Designing a minibinder against the sulfurtransferase TusA

The binder covered a surface of TusA, a sulfurtransferase from Pseudomonadota, formed by two helices and a short loop. The loop carried C20 and P21. One helix presented hydrophobic L22, I24 and L25 beside positively charged K28, K29 and K32, while the other placed T55, F56 and L59 among acidic D52 and E58. All structures and binding effects described here were computed rather than measured.

The target sequence was: MTIVDDRPKEHELDVCGLACPLPILKAKKAIKDLPSGSLLTILATDPSSVNDFKTFCELTGHRLETHSERTGIFRFQIRVKA

The starting design, a 79-residue minibinder, was: DPELSEEDWEILLDLLEILLNYVKNAKKSGDKKEKSKALSIAKIMVERFHEFVKRAGKDSPLAKKSFDLAEEILKIIEN

Computed backbone of the complex, before any changes:
Amino acid sequence: MTIVDDRPKEHELDVCGLACPLPILKAKKAIKDLPSGSLLTILATDPSSVNDFKTFCELTGHRLETHSERTGIFRFQIRVKA
Amino acid sequence: DPELSEEDWEILLDLLEILLNYVKNAKKSGDKKEKSKALSIAKIMVERFHEFVKRAGKDSPLAKKSFDLAEEILKIIEN
């Protein structure tokens, strides 16, 4: 068991600075190799990302478990479908 | 770093194919409210992909295919 608390290596995607549709494309790319049930955390700055990731999850079957915003950074947690 | 790699274009095309199937399934719905909601959702995302592909040009086969597919989906939504 490895304790890695300050540097997510496998399940975080930083798409800050990218505009629609790039965050969605990068998210789909990242999910491609993730096991079912994995949690992917996405950081984005494009305000359209909120609706985009909701739509993305609707289309693909992944689950948008949470999203929040702090100081212009949107944080999404997406559960990879079975 | 907003430039798309060839793999990114393949992923965009795959998303457009998912959107096509989503739209086709929505058109079959007997529930007017669900049909309208699904088509509206898909239209927003397809329009964004369509505009992006237009701005990026159509120099690659995948970009051209993506542009044509986005136009096809929009025609289906509006018909």

The binder's first helix ran from the target's lysines to target L59, and its second helix reached from target T55 to the loop. Each trial made one or more substitutions in the current lead, meaning the best design up to that point, and was judged against it.

In the first trial, the binder was altered by E7S, and its predicted grip on the target stayed about as it was. Binder E7, on the first helix, had formed a salt bridge with target K32. The shorter, uncharged serine made a hydrogen bond to target K29 instead. This salt bridge appeared dispensable, and the starting design remained the current lead.

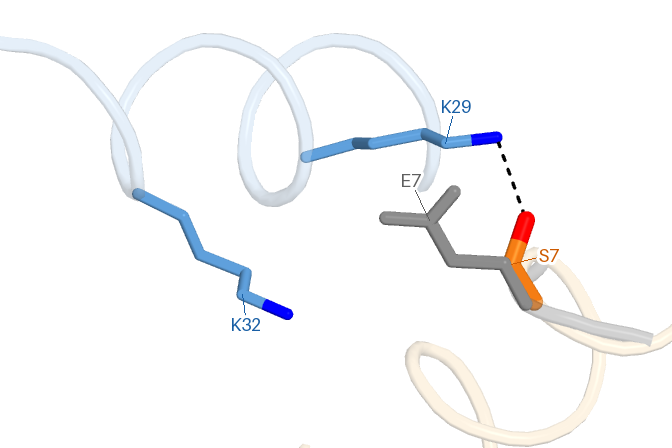
Binder substitution E7S, with the old side chain in gray, the new one in orange and target K29 and K32 in blue. Each close-up shows one of several predicted models, with close polar atoms joined by dashes; the discussion ignores those that don't recur across predictions.

Introducing P2I/L15K/Y22R greatly decreased predicted affinity. Binder P2, in the opening loop, had rested on target L22. On the binder's first helix, L15 had lain against target K28 and F56, and Y22 against target E58 and L59. The variant could not be placed reliably on the target, so its contacts were unknown. Putting charges beside hydrophobic surface may have been costly, but no single substitution could be blamed, and all were dropped.

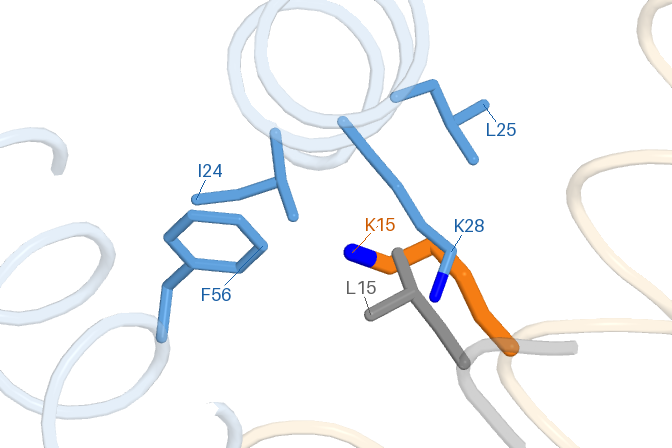
Binder substitution L15K with target I24, L25, K28 and F56.

The K37R variant was predicted to associate with the target more readily than the current lead. Binder K37, on the second helix, had no stable partner, whereas the arginine formed a salt bridge with target E58. Both side chains are positive, so the benefit probably came from arginine's longer reach and its flat guanidinium group, which pairs well with a carboxylate. K37R was carried forward.

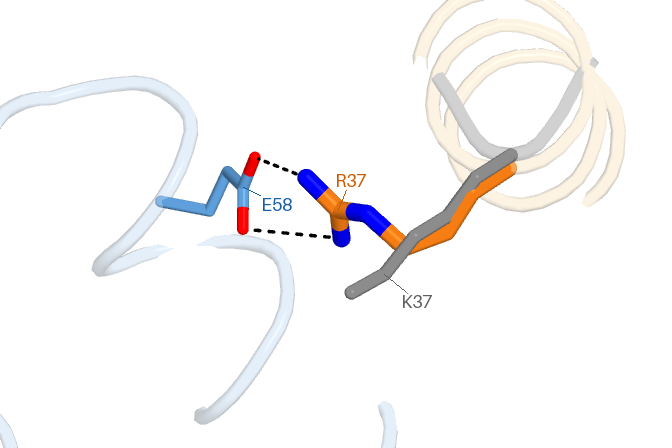
Binder substitution K37R with target E58.

The binder was next altered by L15F/M45L/R48K, which tightened its modelled grip. Binder L15 had touched target L25, K28 and F56, while the phenylalanine spanned target I24, K28, F56 and L59. On the second helix, binder L45 kept the methionine's contact with target T55 but not with D52, and binder K48 preserved both the packing against target C20 and the salt bridge to target D52. Elsewhere, binder F49 gained target I24 and binder L4 eased away from target L25.

An aromatic ring filling the space between the target's helices was a plausible explanation, though its contribution was never isolated. All three substitutions joined K37R in the current lead.

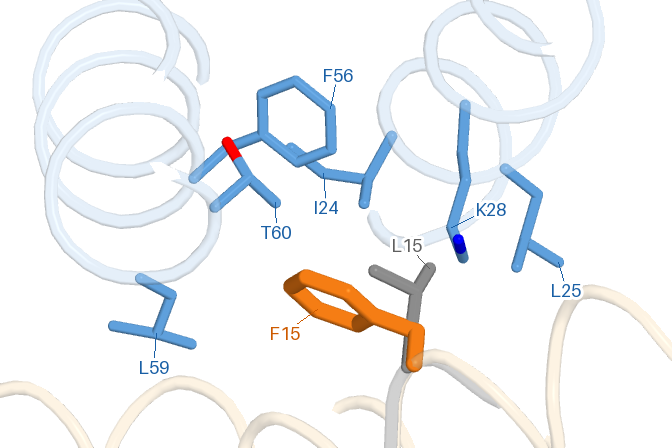
Binder substitution L15F with target I24, L25, K28, F56, L59 and T60.

The E7K/I18M/F52V variant was expected to associate far less readily. Reversing the charge at binder position 7 replaced salt bridges to target K29 and K32 with simple packing against K29. Binder M18, on the first helix, kept target L59 and added T60. On the second helix, binder V52 held target P21 but lost L22, and binder Y22 also lost its hold on target E58. Charge repulsion and poorer packing could both have contributed, and the variant was set aside.

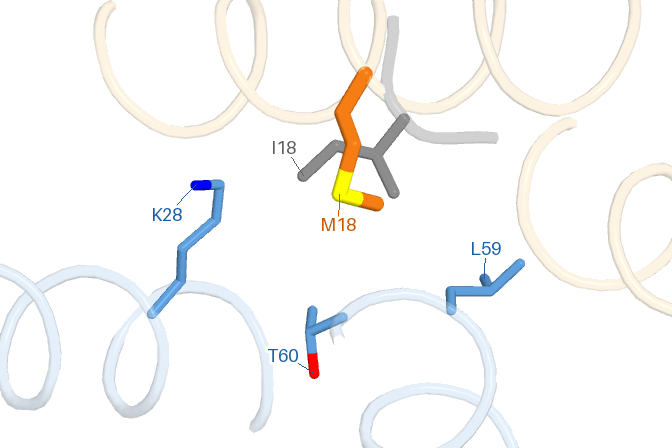
Binder substitution I18M with target K28, L59 and T60.

Introducing I18D alone sharply decreased computed affinity. The binder's isoleucine had packed against target L59, and the aspartate instead formed a salt bridge with target K28. A new ion pair can look attractive in a model, but charged groups give up favorable interactions with water on entering an interface. Here the pair apparently could not repay that cost along with the lost hydrophobic contact, so I18 stayed.

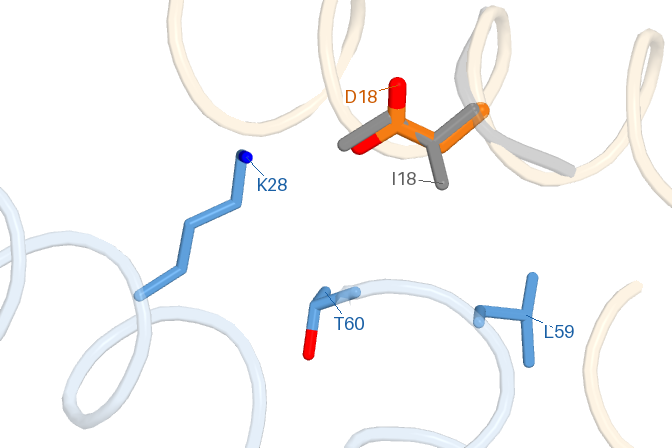
Binder substitution I18D with target K28, L59 and T60.

Altering the binder by K43R left its predicted grip about the same. Neither side chain at this second-helix position made a lasting contact with the target. The same exchange had helped at position 37, presumably because an acidic partner lay within reach there. The current lead kept K43.

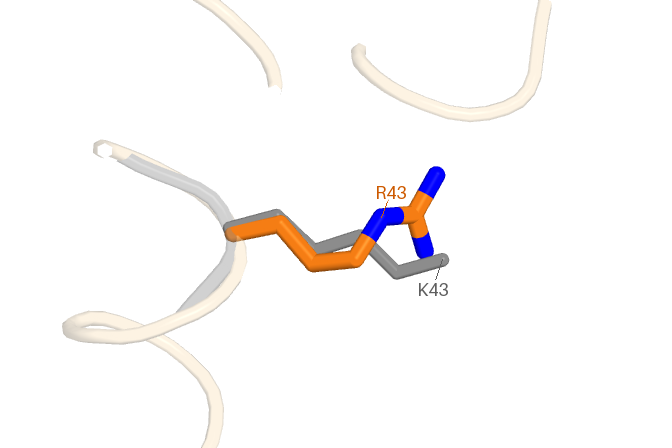
Binder substitution K43R, with no target residue close enough to be drawn.

Introducing E7Q left predicted affinity essentially unchanged. The binder's glutamate had formed salt bridges with target K29 and K32, which the neutral glutamine only grazed. Together with E7S, this suggested that the charge at position 7 added little, perhaps because water competes well for such ion pairs. The substitution was not kept.

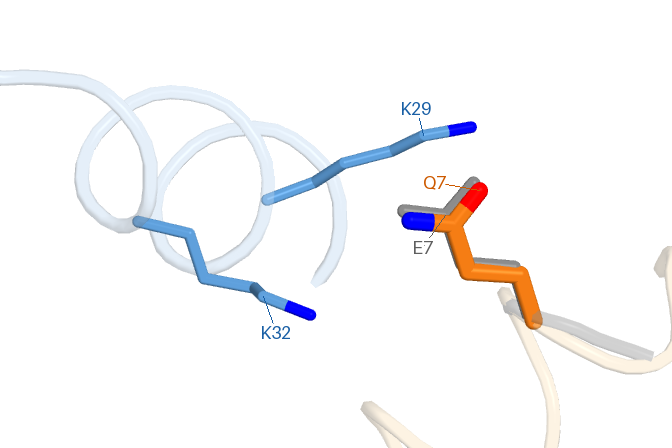
Binder substitution E7Q with target K29 and K32.

The E7V/L45T/K48A variant was predicted to associate less readily than the current lead. Binder V7 gave up the salt bridges to target K29 and K32, and binder T45 only brushed target T55. Binder A48 lost the salt bridge to target D52 and most of the contact with target C20. Since position 7 had tolerated losing its charge, the shortened side chains on the second helix were the likelier cause, although this trial could not separate them. None was retained.

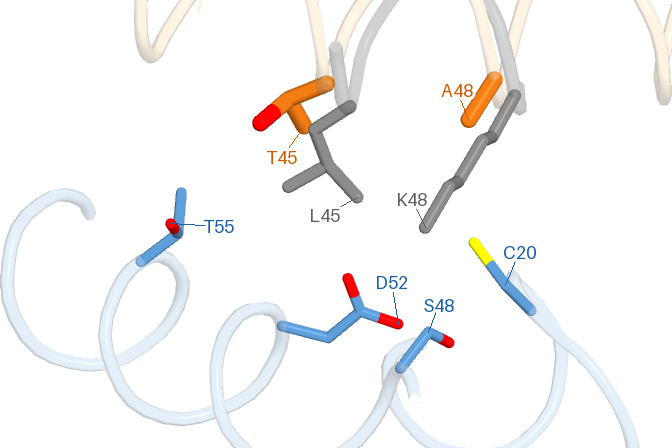
Binder substitutions L45T/K48A with target C20, S48, D52 and T55.

The binder was then altered by L19I, and its modelled grip held about steady. Leucine and isoleucine at this first-helix position both rested against target L59. They share their size and hydrophobic character, and the difference in branching seemed unimportant here. The current lead kept L19.

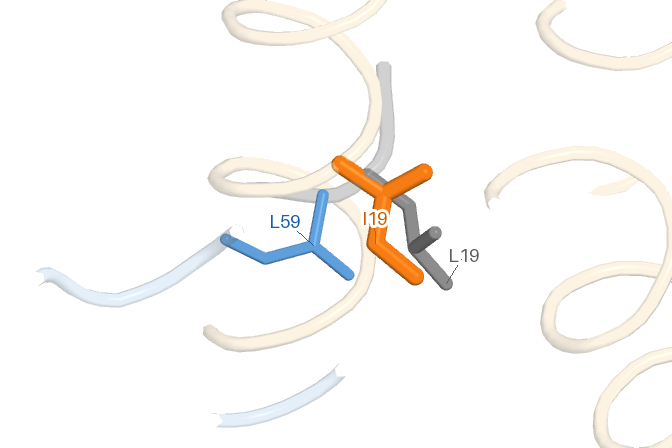
Binder substitution L19I with target L59.

Introducing I41T made little difference to computed affinity. Binder I41, on the second helix, had leaned on target T55, and the threonine did likewise. Threonine branches close to the backbone as isoleucine does, and its hydroxyl was probably acceptable beside a partner that is itself partly polar. With no gain, I41 remained.

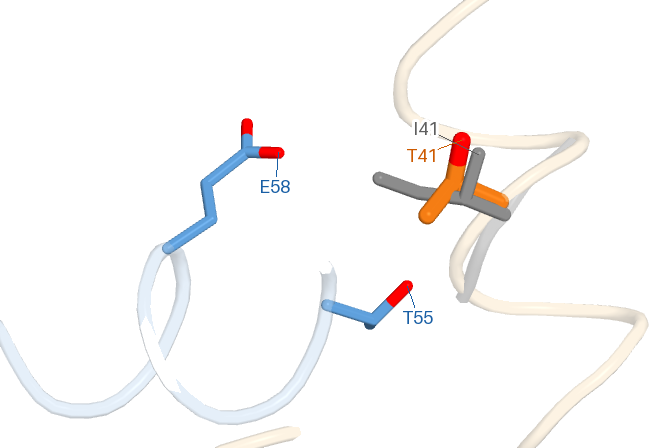
Binder substitution I41T with target T55 and E58.

The L19R variant was predicted to associate much less readily. In place of the leucine's packing against target L59, the arginine formed a salt bridge with target D52 and a hydrogen bond to target T55. The whole binder shifted, with binder I11 losing target K29 and binder D14 losing its packing and salt bridge with target K28. Set beside L19I, this suggested that position 19 needed a hydrophobic side chain, and that new polar contacts could not make up for the disruption. L19R was discarded.

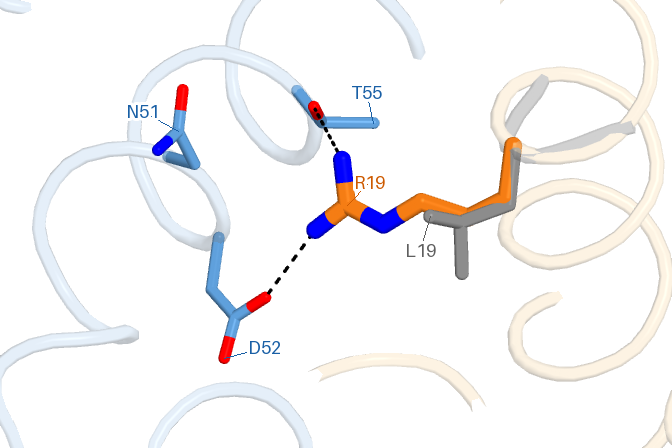
Binder substitution L19R with target N51, D52 and T55, the old binder laid onto the new pose.

Altering the binder by F49I kept its predicted grip roughly as it was. Binder F49, on the second helix, had covered target P21, I24 and L25, while the isoleucine reached only P21. The lost contacts did not show up in the outcome, so a smaller hydrophobic side chain may have been enough here. The current lead retained F49.

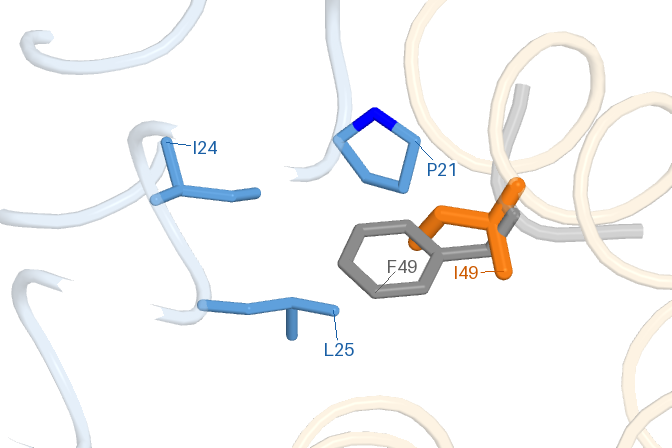
Binder substitution F49I with target P21, I24 and L25.

Introducing I11L/Y22V/R37I greatly decreased modelled affinity. On the first helix, binder L11 kept target K29 and traded target K28 for L25. Binder V22 lost the tyrosine's hydrogen bond and packing with target E58 and scarcely reached target L59, while binder I37 lost the salt bridge to E58. Abandoning that glutamate was a likely cause, consistent with the earlier gain from K37R, but each substitution's share was unknown. The variant was dropped.

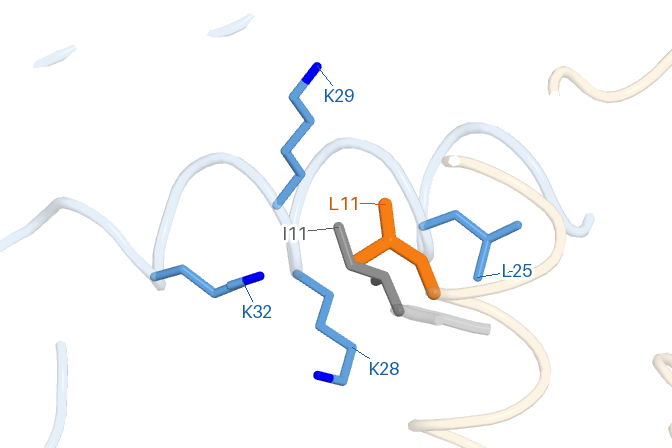
Binder substitution I11L with target L25, K28, K29 and K32.

The L4V variant was expected to associate less readily than the current lead. Binder L4, in the opening loop, had only skimmed target L22 and L25, and the valine made no lasting contact. Nearby, binder D8 switched its salt bridge from target K29 to K26, and binder I11 gained target L25. These small changes did not clearly explain the result. L4 stayed.

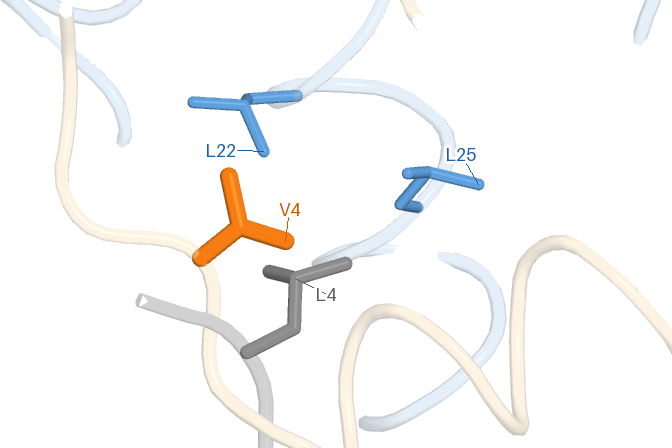
Binder substitution L4V with target L22 and L25.

The binder was altered by Y22K/E34K/F52P, which greatly loosened its predicted grip. Binder K22 still touched target L59 but no longer engaged target E58. On the second helix, E34K removed a negative charge that had sat close to E58, and binder P52 kept target P21 but lost L22. Proline also tends to disrupt helices because it lacks a backbone amide hydrogen. Any relief from repulsion was apparently outweighed, and the set was rejected.

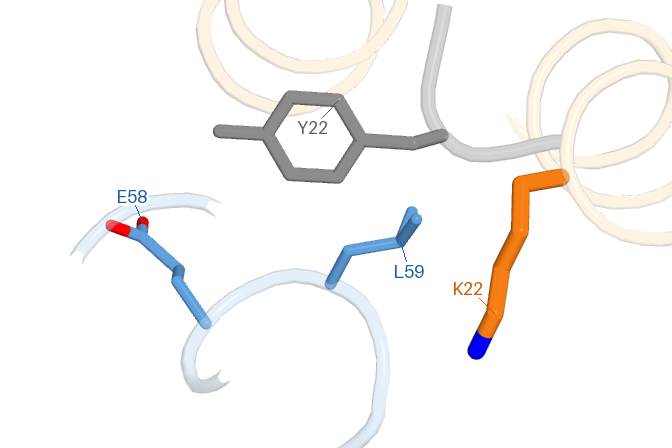
Binder substitution Y22K with target E58 and L59.

Introducing L45G sharply decreased predicted affinity. Binder L45 had packed against target T55, and glycine made no stable contact. Removing the side chain probably left a gap in the interface, and glycine's flexibility may also have weakened the second helix. The current lead kept its leucine.

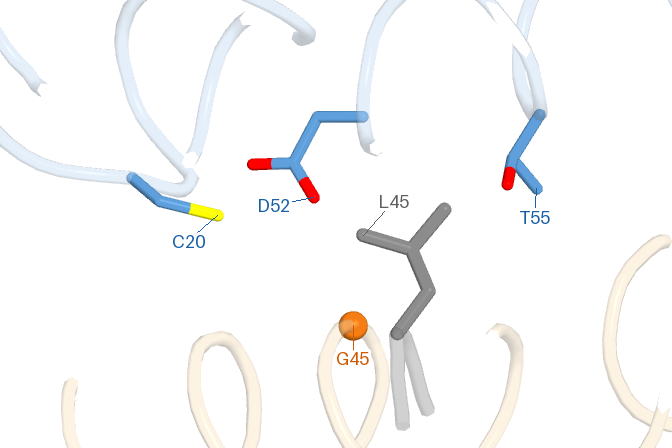
Binder substitution L45G with target C20, D52 and T55.

The D14Q/Y22K/F52I variant was computed to associate far less readily. Binder Q14, on the first helix, still lay against target K28 but lost the aspartate's salt bridge. Binder K22 again kept target L59 and lost E58. Binder I52 retained both target P21 and L22, though touching the same residues need not mean fitting them equally well. The lost polar contacts may have mattered, but the cause could not be assigned, and nothing was carried forward.

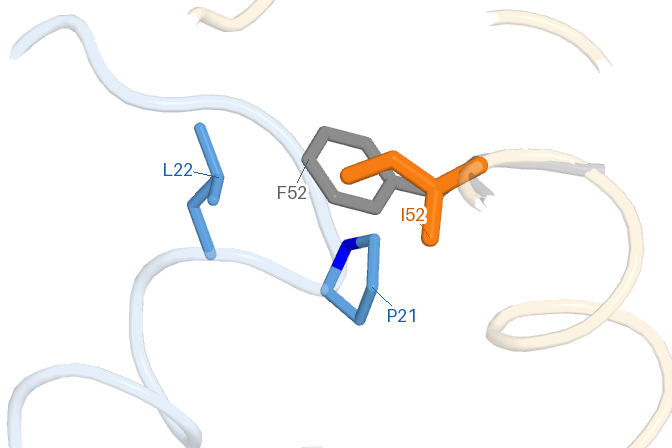
Binder substitution F52I with target P21 and L22.

Altering the binder by F52V alone greatly loosened its modelled grip. The phenylalanine had covered target P21 and L22, whereas the valine reached only P21. Contacts along the binder's first helix also rearranged, with D8 moving from target K29 to K26. The broad ring probably covered this hydrophobic edge in a way that valine could not. F52V might therefore have sufficed to explain the earlier E7K/I18M/F52V result, and F52 was retained.

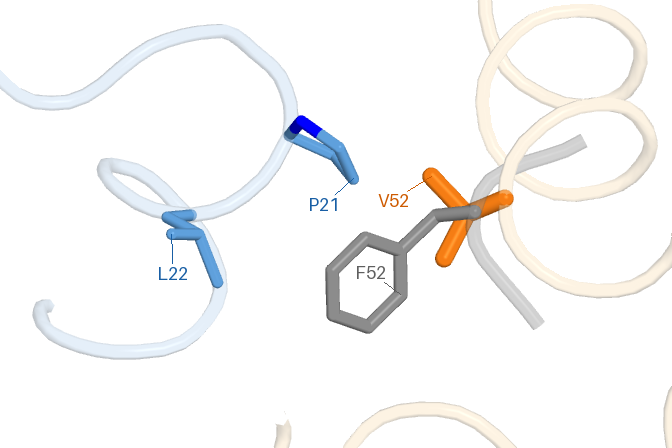
Binder substitution F52V with target P21 and L22.

The best design overall carried L15F/K37R/M45L/R48K. It was predicted to bind far better than the starting design, and its interface was modelled with confidence.

Its sequence was: DPELSEEDWEILLDFLEILLNYVKNAKKSGDKKEKSRALSIAKILVEKFHEFVKRAGKDSPLAKKSFDLAEEILKIIEN

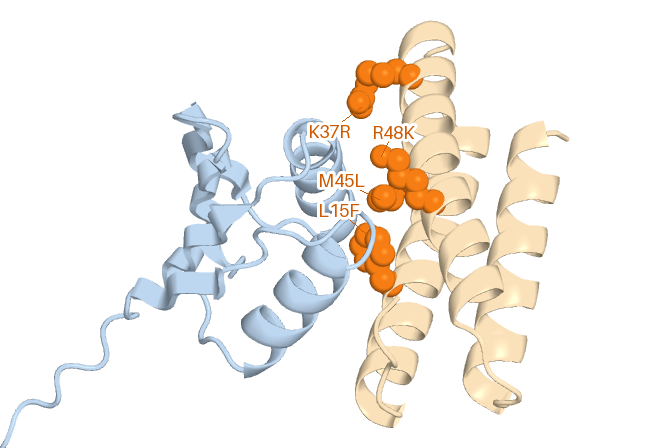
The whole final complex, with the target in pale blue, the binder in pale orange and the side chains of L15F/K37R/M45L/R48K as orange spheres.

Against this surface, the predictions favored a hydrophobic center with well-placed polar partners around it. Binder I18 and L19 needed hydrophobic character against target L59, binder position 45 needed a side chain such as leucine against target T55, and binder F52 supplied a large ring over target P21 and L22. Phenylalanine at binder position 15 spanned the target's two helices, although it was tested only alongside other substitutions.

Among polar contacts, the clearest support was for arginine at binder position 37, paired with target E58. Binder Y22 against target E58 and L59, binder D14 against target K28, and a positive side chain at binder position 48 against target D52 also looked worth keeping, on the weaker evidence of combined substitutions. Binder position 7 tolerated serine or glutamine, position 41 threonine, and position 49 isoleucine. The predictions argued against charges at binder positions 18 and 19, even when they formed new salt bridges, and against glycine at 45 or valine at 4 or 52.